Engineer: The target is an N-acetyltransferase from Actinomycetes, or possibly one domain of it.

Target sequence: MHVRPAVLDDAPSIATIYNAASAATPAANLVTWQESVEDRKQWLAQMEKDDYPVFVAVDDDEIVGWAAYFQFVTPAIYYGTAEDSVYIAESARGKGVGSELMATLMDHAQDNDYVQTMITYIVDTNEASIALHKKFGFVETGRMPNIHTKDGVRLGLVHLQLDFDRS

Starting minibinder: MNSEDAIEELMEKIYKYSKSYDSGISQESLYKLLAMTASALKKQGLSDEEVENFFKEIPELLKKLDREEFEFLLTYLSEEARRFFFEER

Analyst: All structures and binding outcomes here are computed predictions, not laboratory measurements.

Engineer: What does p.Ser29Ala do in the binder's second helix?

Analyst: It is expected to reduce affinity sharply. Ser29 hydrogen-bonds to the target's Glu83, and alanine lacks the hydroxyl. That may matter in this starting design, but the candidate has no reliable pose to confirm it.

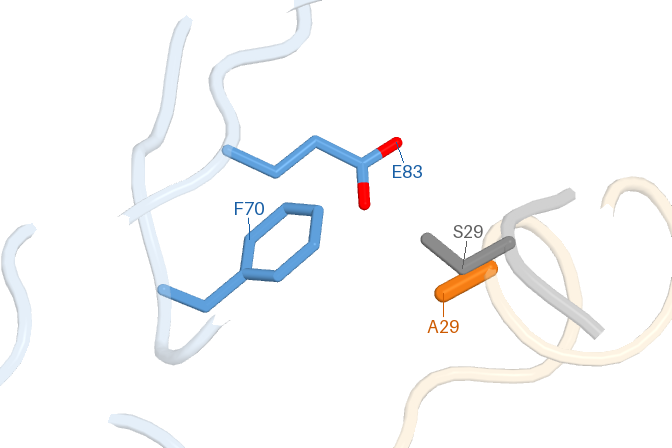
The p.Ser29Ala site near target Phe70 and Glu83, with the old side chain gray, the new one orange and target residues blue. These views use one predicted model apiece and draw its polar contacts as dashes; the description keeps to bonds found in a majority of the models.

Engineer: And p.Arg82Tyr, in the fourth helix?

Analyst: This is predicted to be very harmful. Arg82 lies against target Phe72 and hydrogen-bonds to Tyr121 and His159. A rigid ring probably cannot reproduce that reach, and the binder's placement becomes uncertain.

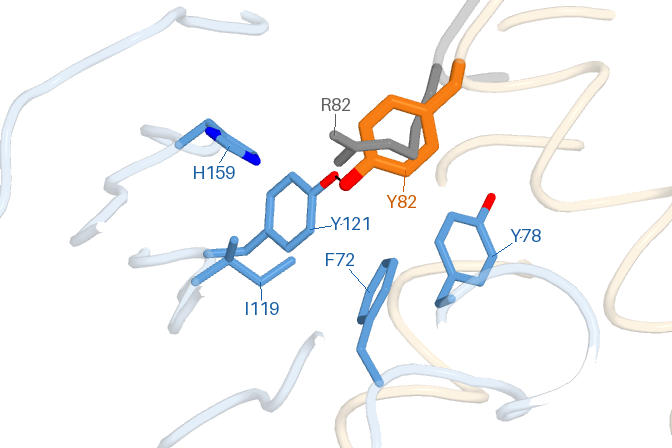
The p.Arg82Tyr site with target Phe72, Tyr121 and His159.

Engineer: What about p.Arg82Phe?

Analyst: It too is expected to reduce affinity greatly, with no dependable pose. Phenylalanine cannot make arginine's hydrogen bonds, and aromatic neighbors alone seem insufficient to make a ring fit here.

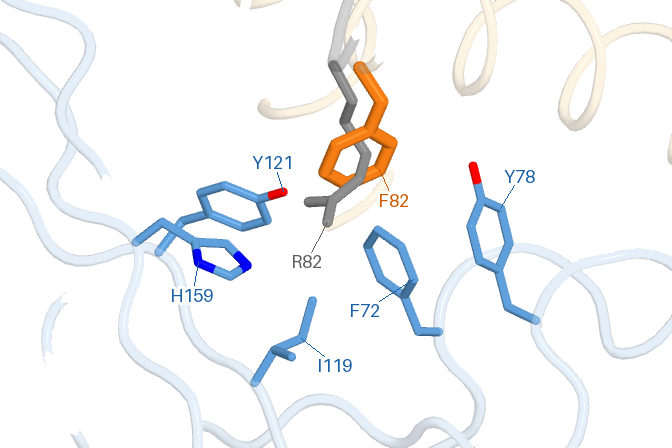
The p.Arg82Phe site with target Phe72, Tyr121 and His159.

Engineer: Suppose we combine p.Glu4Asp, p.Gln27Val, p.Glu71Ile and p.Leu74Asn.

Analyst: The set is predicted to be severely harmful. In the baseline, Glu4 pairs with target Arg154, Gln27 hydrogen-bonds to Tyr18, Glu71 meets Thr74, and Leu74 grazes Val73. The candidate has no trustworthy pose, and no single substitution can be blamed.

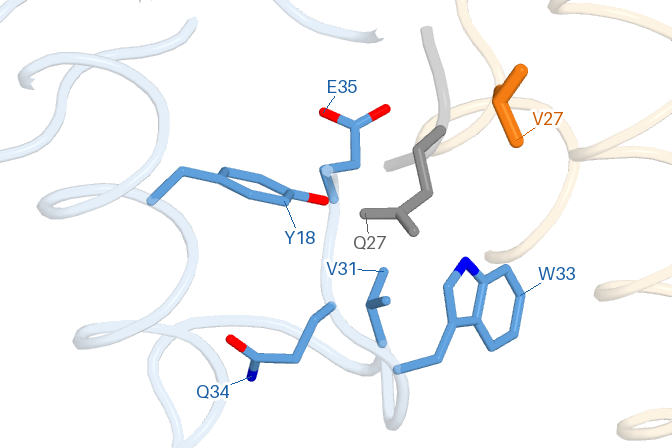
The p.Gln27Val site, overlaid on the earlier pose, near target Tyr18, Val31, Trp33 and Glu35.

Engineer: How about p.Glu8Lys, p.Leu74Tyr, p.Glu79Asp and p.Phe85Val?

Analyst: Together they are expected to reduce affinity heavily, leaving the pose unresolved. Binder Glu8 and Leu74 are peripheral, whereas Glu79 hydrogen-bonds to target Tyr78 and Phe85 rests on Met144 and Ile147. Shortening those side chains could be costly, but their effects are not separated.

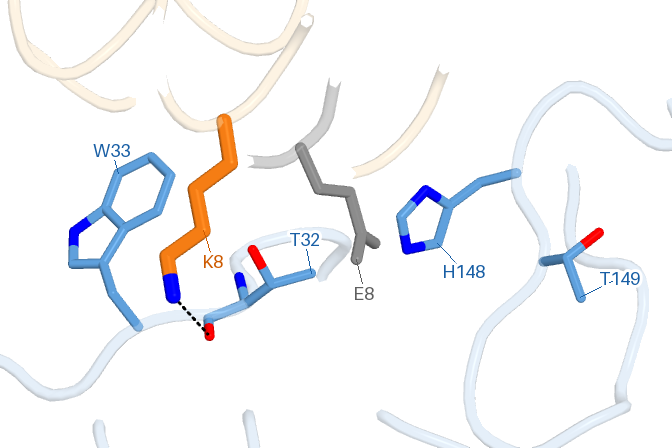
The p.Glu8Lys site near target Thr32, Trp33, His148 and Thr149.

Engineer: What does p.Glu71Asn do alone?

Analyst: It is predicted to be strongly harmful. Asparagine still meets target Thr74, so the local contact explains little. Elsewhere, binder Phe85 gains contacts, but Tyr15, Lys19 and Gln27 lose polar links to target Glu35, Asp39 and Tyr18, suggesting a shifted binder.

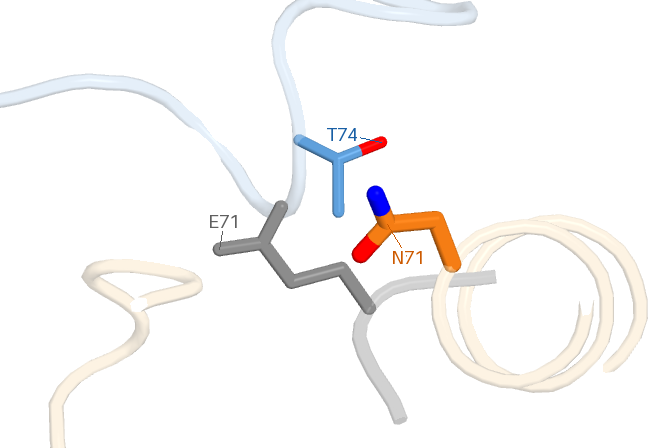
The p.Glu71Asn site beside target Thr74.

Engineer: And p.Glu12Ile, in the first helix?

Analyst: Affinity is expected to be reduced. Both side chains lie against target Trp33, so the added hydrophobicity brings no new partner. Binder Tyr15 and Gln27 also lose their hydrogen bonds, which may account for the decline.

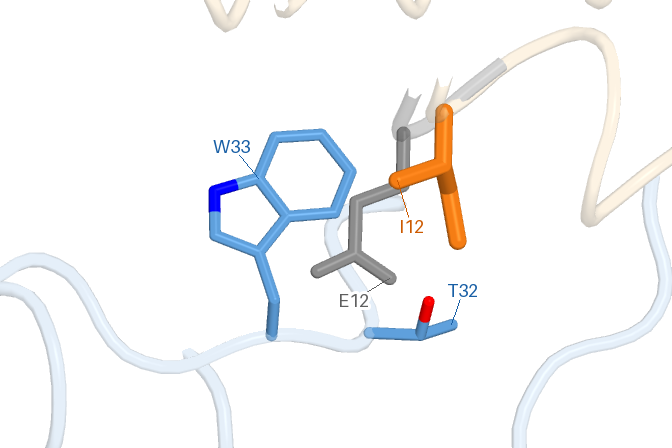
The p.Glu12Ile site beside target Thr32 and Trp33.

Engineer: What of p.Glu4Ala, p.Glu8Asp, p.Leu74Met and p.Arg82Lys?

Analyst: That candidate is predicted to be very harmful and cannot be placed reliably. Alanine cannot keep Glu4's salt bridge, and lysine retains Arg82's charge without its branched hydrogen-bonding group. The other positions only skim the target. Position 82 is a plausible cause, but it is not isolated.

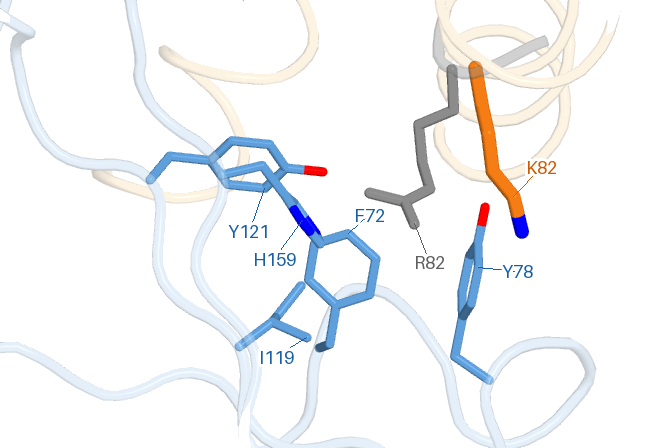
The p.Arg82Lys site with target Phe72, Tyr121 and His159.

Engineer: How does p.Lys32Arg fare in the second helix?

Analyst: It is expected to enhance affinity and becomes the baseline. Arginine keeps the salt bridge to target Glu83 and the contacts with Tyr121 and Leu157, while losing a hydrogen bond to Tyr121's backbone. Its flat, charged tip may suit an acid beside an aromatic ring, though the contacts show no obvious gain.

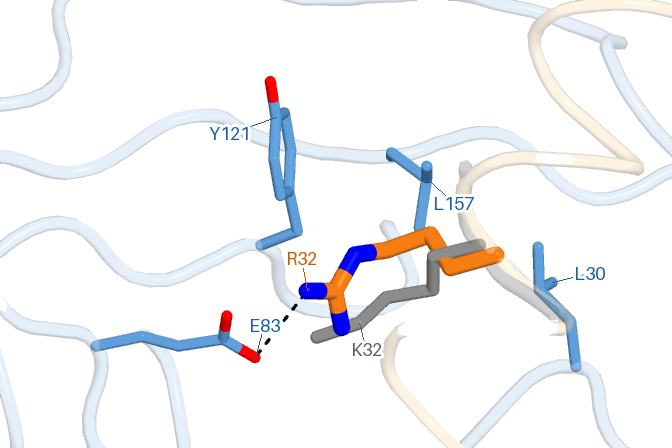
The p.Lys32Arg site with target Leu30, Glu83, Tyr121 and Leu157.

Engineer: What about p.Leu74Phe on that baseline?

Analyst: It is predicted to be harmless, without benefit, so leucine stays. The ring meets target Val73 more fully, but binder Met36 loses contact with Tyr121 and Leu157, perhaps offsetting that.

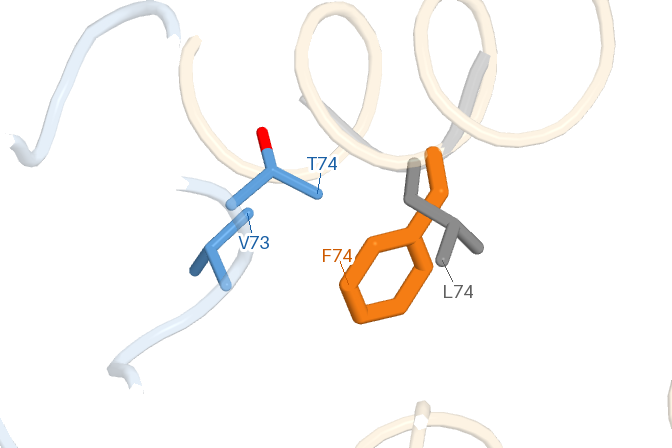
The p.Leu74Phe site beside target Val73 and Thr74.

Engineer: And p.Glu4Gln?

Analyst: Predicted affinity is essentially unchanged, and the baseline stands. Glu4 now only brushes target Thr149, while glutamine hydrogen-bonds to that residue's backbone. The negative charge appears dispensable here.

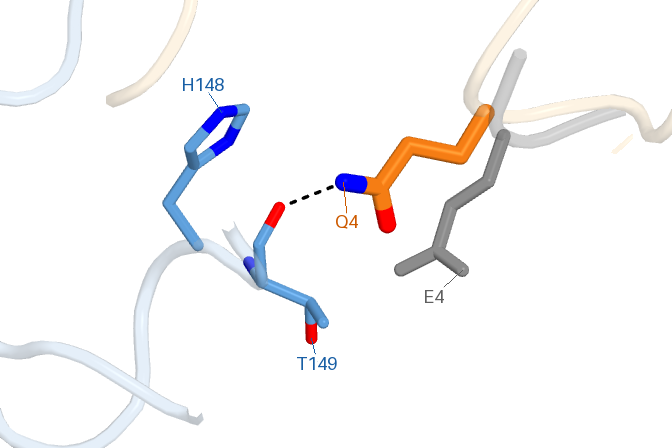
The p.Glu4Gln site near target His148 and Thr149.

Engineer: What happens with p.Thr75Val?

Analyst: This substitution is predicted to be harmful. Valine keeps the contact with target Ile77 but loses the hydrogen bond to Thr74. Binder Ser78 and Glu79 also lose contacts with that loop, so a branched, wholly nonpolar side chain may sit poorly there.

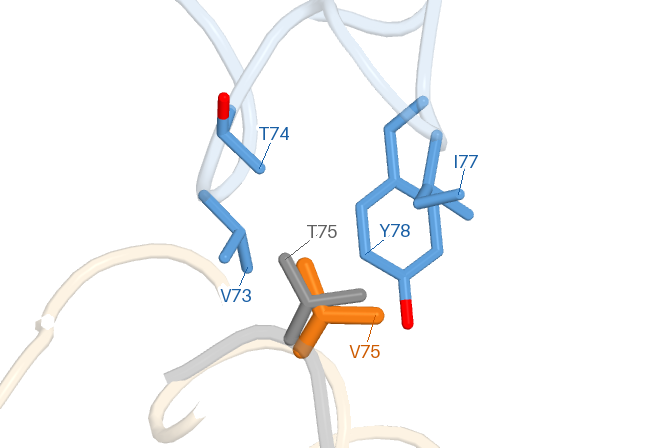
The p.Thr75Val site with target Val73, Thr74, Ile77 and Tyr78.

Engineer: Further along that helix, what about p.Phe86Leu?

Analyst: It is expected to reduce affinity substantially. Phe86 covers the target's Tyr121, Gly142, Met144 and His159, whereas leucine only grazes Thr141. Binder Phe85 picks up contacts on this sheet, evidently without compensating.

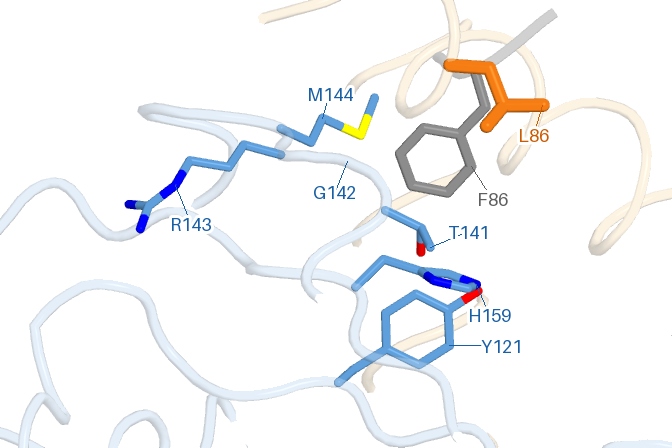
The p.Phe86Leu site with target Tyr121, Thr141, Gly142, Met144 and His159.

Engineer: And p.Phe86Met?

Analyst: Also predicted to be harmful, though less so. Methionine retains only target His159 from the ring's partners, and binder Arg82 loses its hydrogen bond to Tyr121. This surface seems to prefer a broad aromatic face to an aliphatic chain.

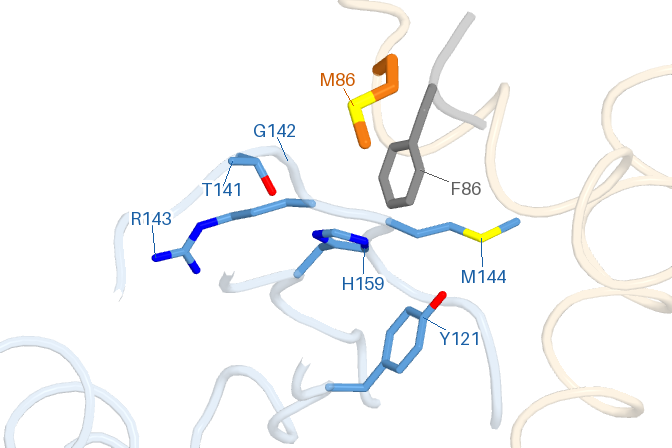
The p.Phe86Met site with target Tyr121, Gly142, Met144 and His159.

Engineer: What does p.Gln27Lys do?

Analyst: It is predicted to be helpful and joins the baseline. Glutamine engages target Tyr18, Val31, Trp33 and Glu35, while lysine keeps just Trp33. The binder's first helix also trades contacts, losing some at Trp33 and Glu35 while gaining hydrogen bonds to Thr32 and Asp151. A positive charge may suit this acidic neighborhood, but lysine forms no salt bridge, so the cause is unclear.

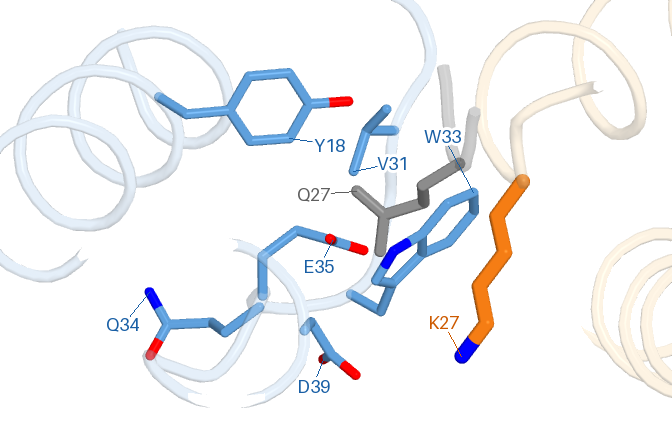
The p.Gln27Lys site with target Tyr18, Trp33, Glu35 and Asp39.

Engineer: How about p.Glu88Asn, in the binder's tail?

Analyst: It is predicted to be harmless but no better, and is not kept. Neither side chain makes a lasting contact with the target, which probably explains the indifference.

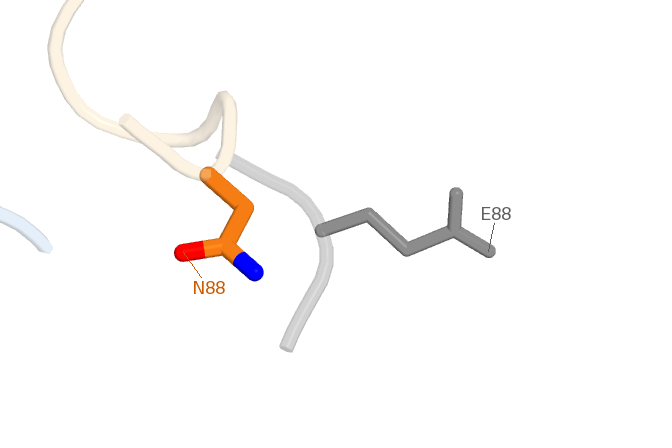
The p.Glu88Asn site, with the old binder overlaid on the new pose and no target residue close enough to draw.

Engineer: What if p.Ser23Met, p.Ser29Arg, p.Thr75Ala and p.Ser78Met come together?

Analyst: The combination is expected to enhance affinity and becomes the baseline. Met23, in a loop, stays peripheral. Ser29 by now only skims target Phe70 and Glu83, whereas arginine rests against both and hydrogen-bonds to Gln71's backbone. Ala75 gives up the bond to target Thr74, but its backbone bonds to Tyr78. Met78 loses serine's hydrogen bond and adds target Phe72 to its contacts with Val73 and Tyr78. Fuller coverage of this nonpolar loop may help, though the credit belongs to the group.

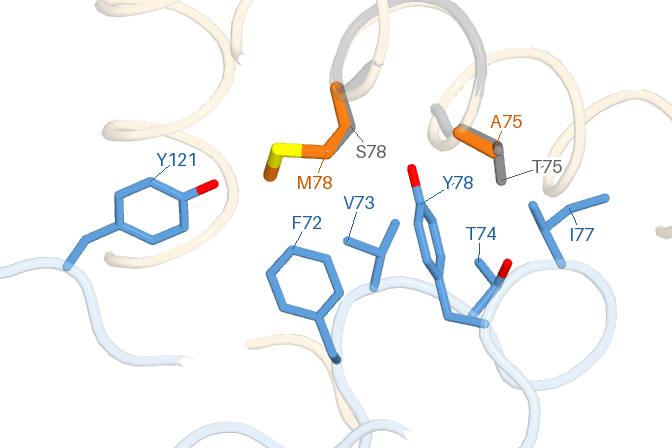
The p.Thr75Ala and p.Ser78Met sites with target Phe72, Val73, Thr74, Ile77 and Tyr78.

Engineer: Then what does p.Arg29Met do?

Analyst: Little change in affinity is expected, so arginine stays. Methionine exchanges arginine's contacts for one with target Val73. Position 29 therefore seems to need neither charge nor a side-chain hydrogen bond in this setting, despite alanine's poor showing in the starting design.

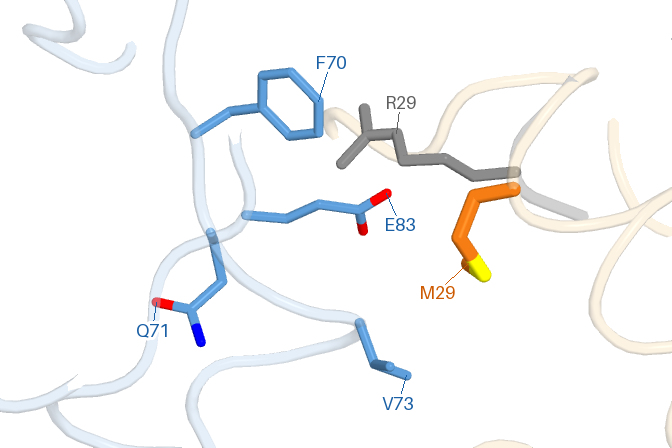
The p.Arg29Met site with target Phe70, Gln71, Val73 and Glu83.

Engineer: Which design is best overall?

Analyst: The one carrying p.Ser23Met, p.Gln27Lys, p.Ser29Arg, p.Lys32Arg, p.Thr75Ala and p.Ser78Met. Its interface is modelled confidently, and its predicted affinity is far above the starting design's.

Final sequence: MNSEDAIEELMEKIYKYSKSYDMGISKERLYRLLAMTASALKKQGLSDEEVENFFKEIPELLKKLDREEFEFLLAYLMEEARRFFFEER

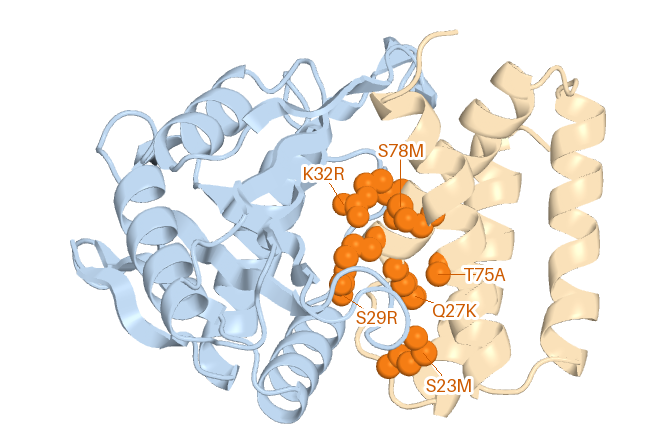
The final complex, with the target pale blue, the binder pale orange and side chains that differ from the start as orange spheres.

Engineer: So what does this target want from a binder?

Analyst: The predictions favor an interface carried mainly by the second and fourth helices. In the second, Arg32 pairs with target Glu83, Tyr31 lies against Trp33 and His148, and Met36 covers Tyr121 and Leu157. Lysine is favored at binder position 27, and either arginine or methionine suits 29.

In the fourth, they favor Arg82 for hydrogen bonding to target His159, with Phe85 and Phe86 against the neighboring sheet. Small Ala75 and nonpolar Met78 fit the target loop from Phe72 to Tyr78, although they are supported only as part of a combination.

Binder positions 4, 74 and 88 allow some latitude. The predictions argue against aromatic rings at 82, leucine or methionine at 86, alanine at 29, valine at 75, asparagine at 71 and isoleucine at 12.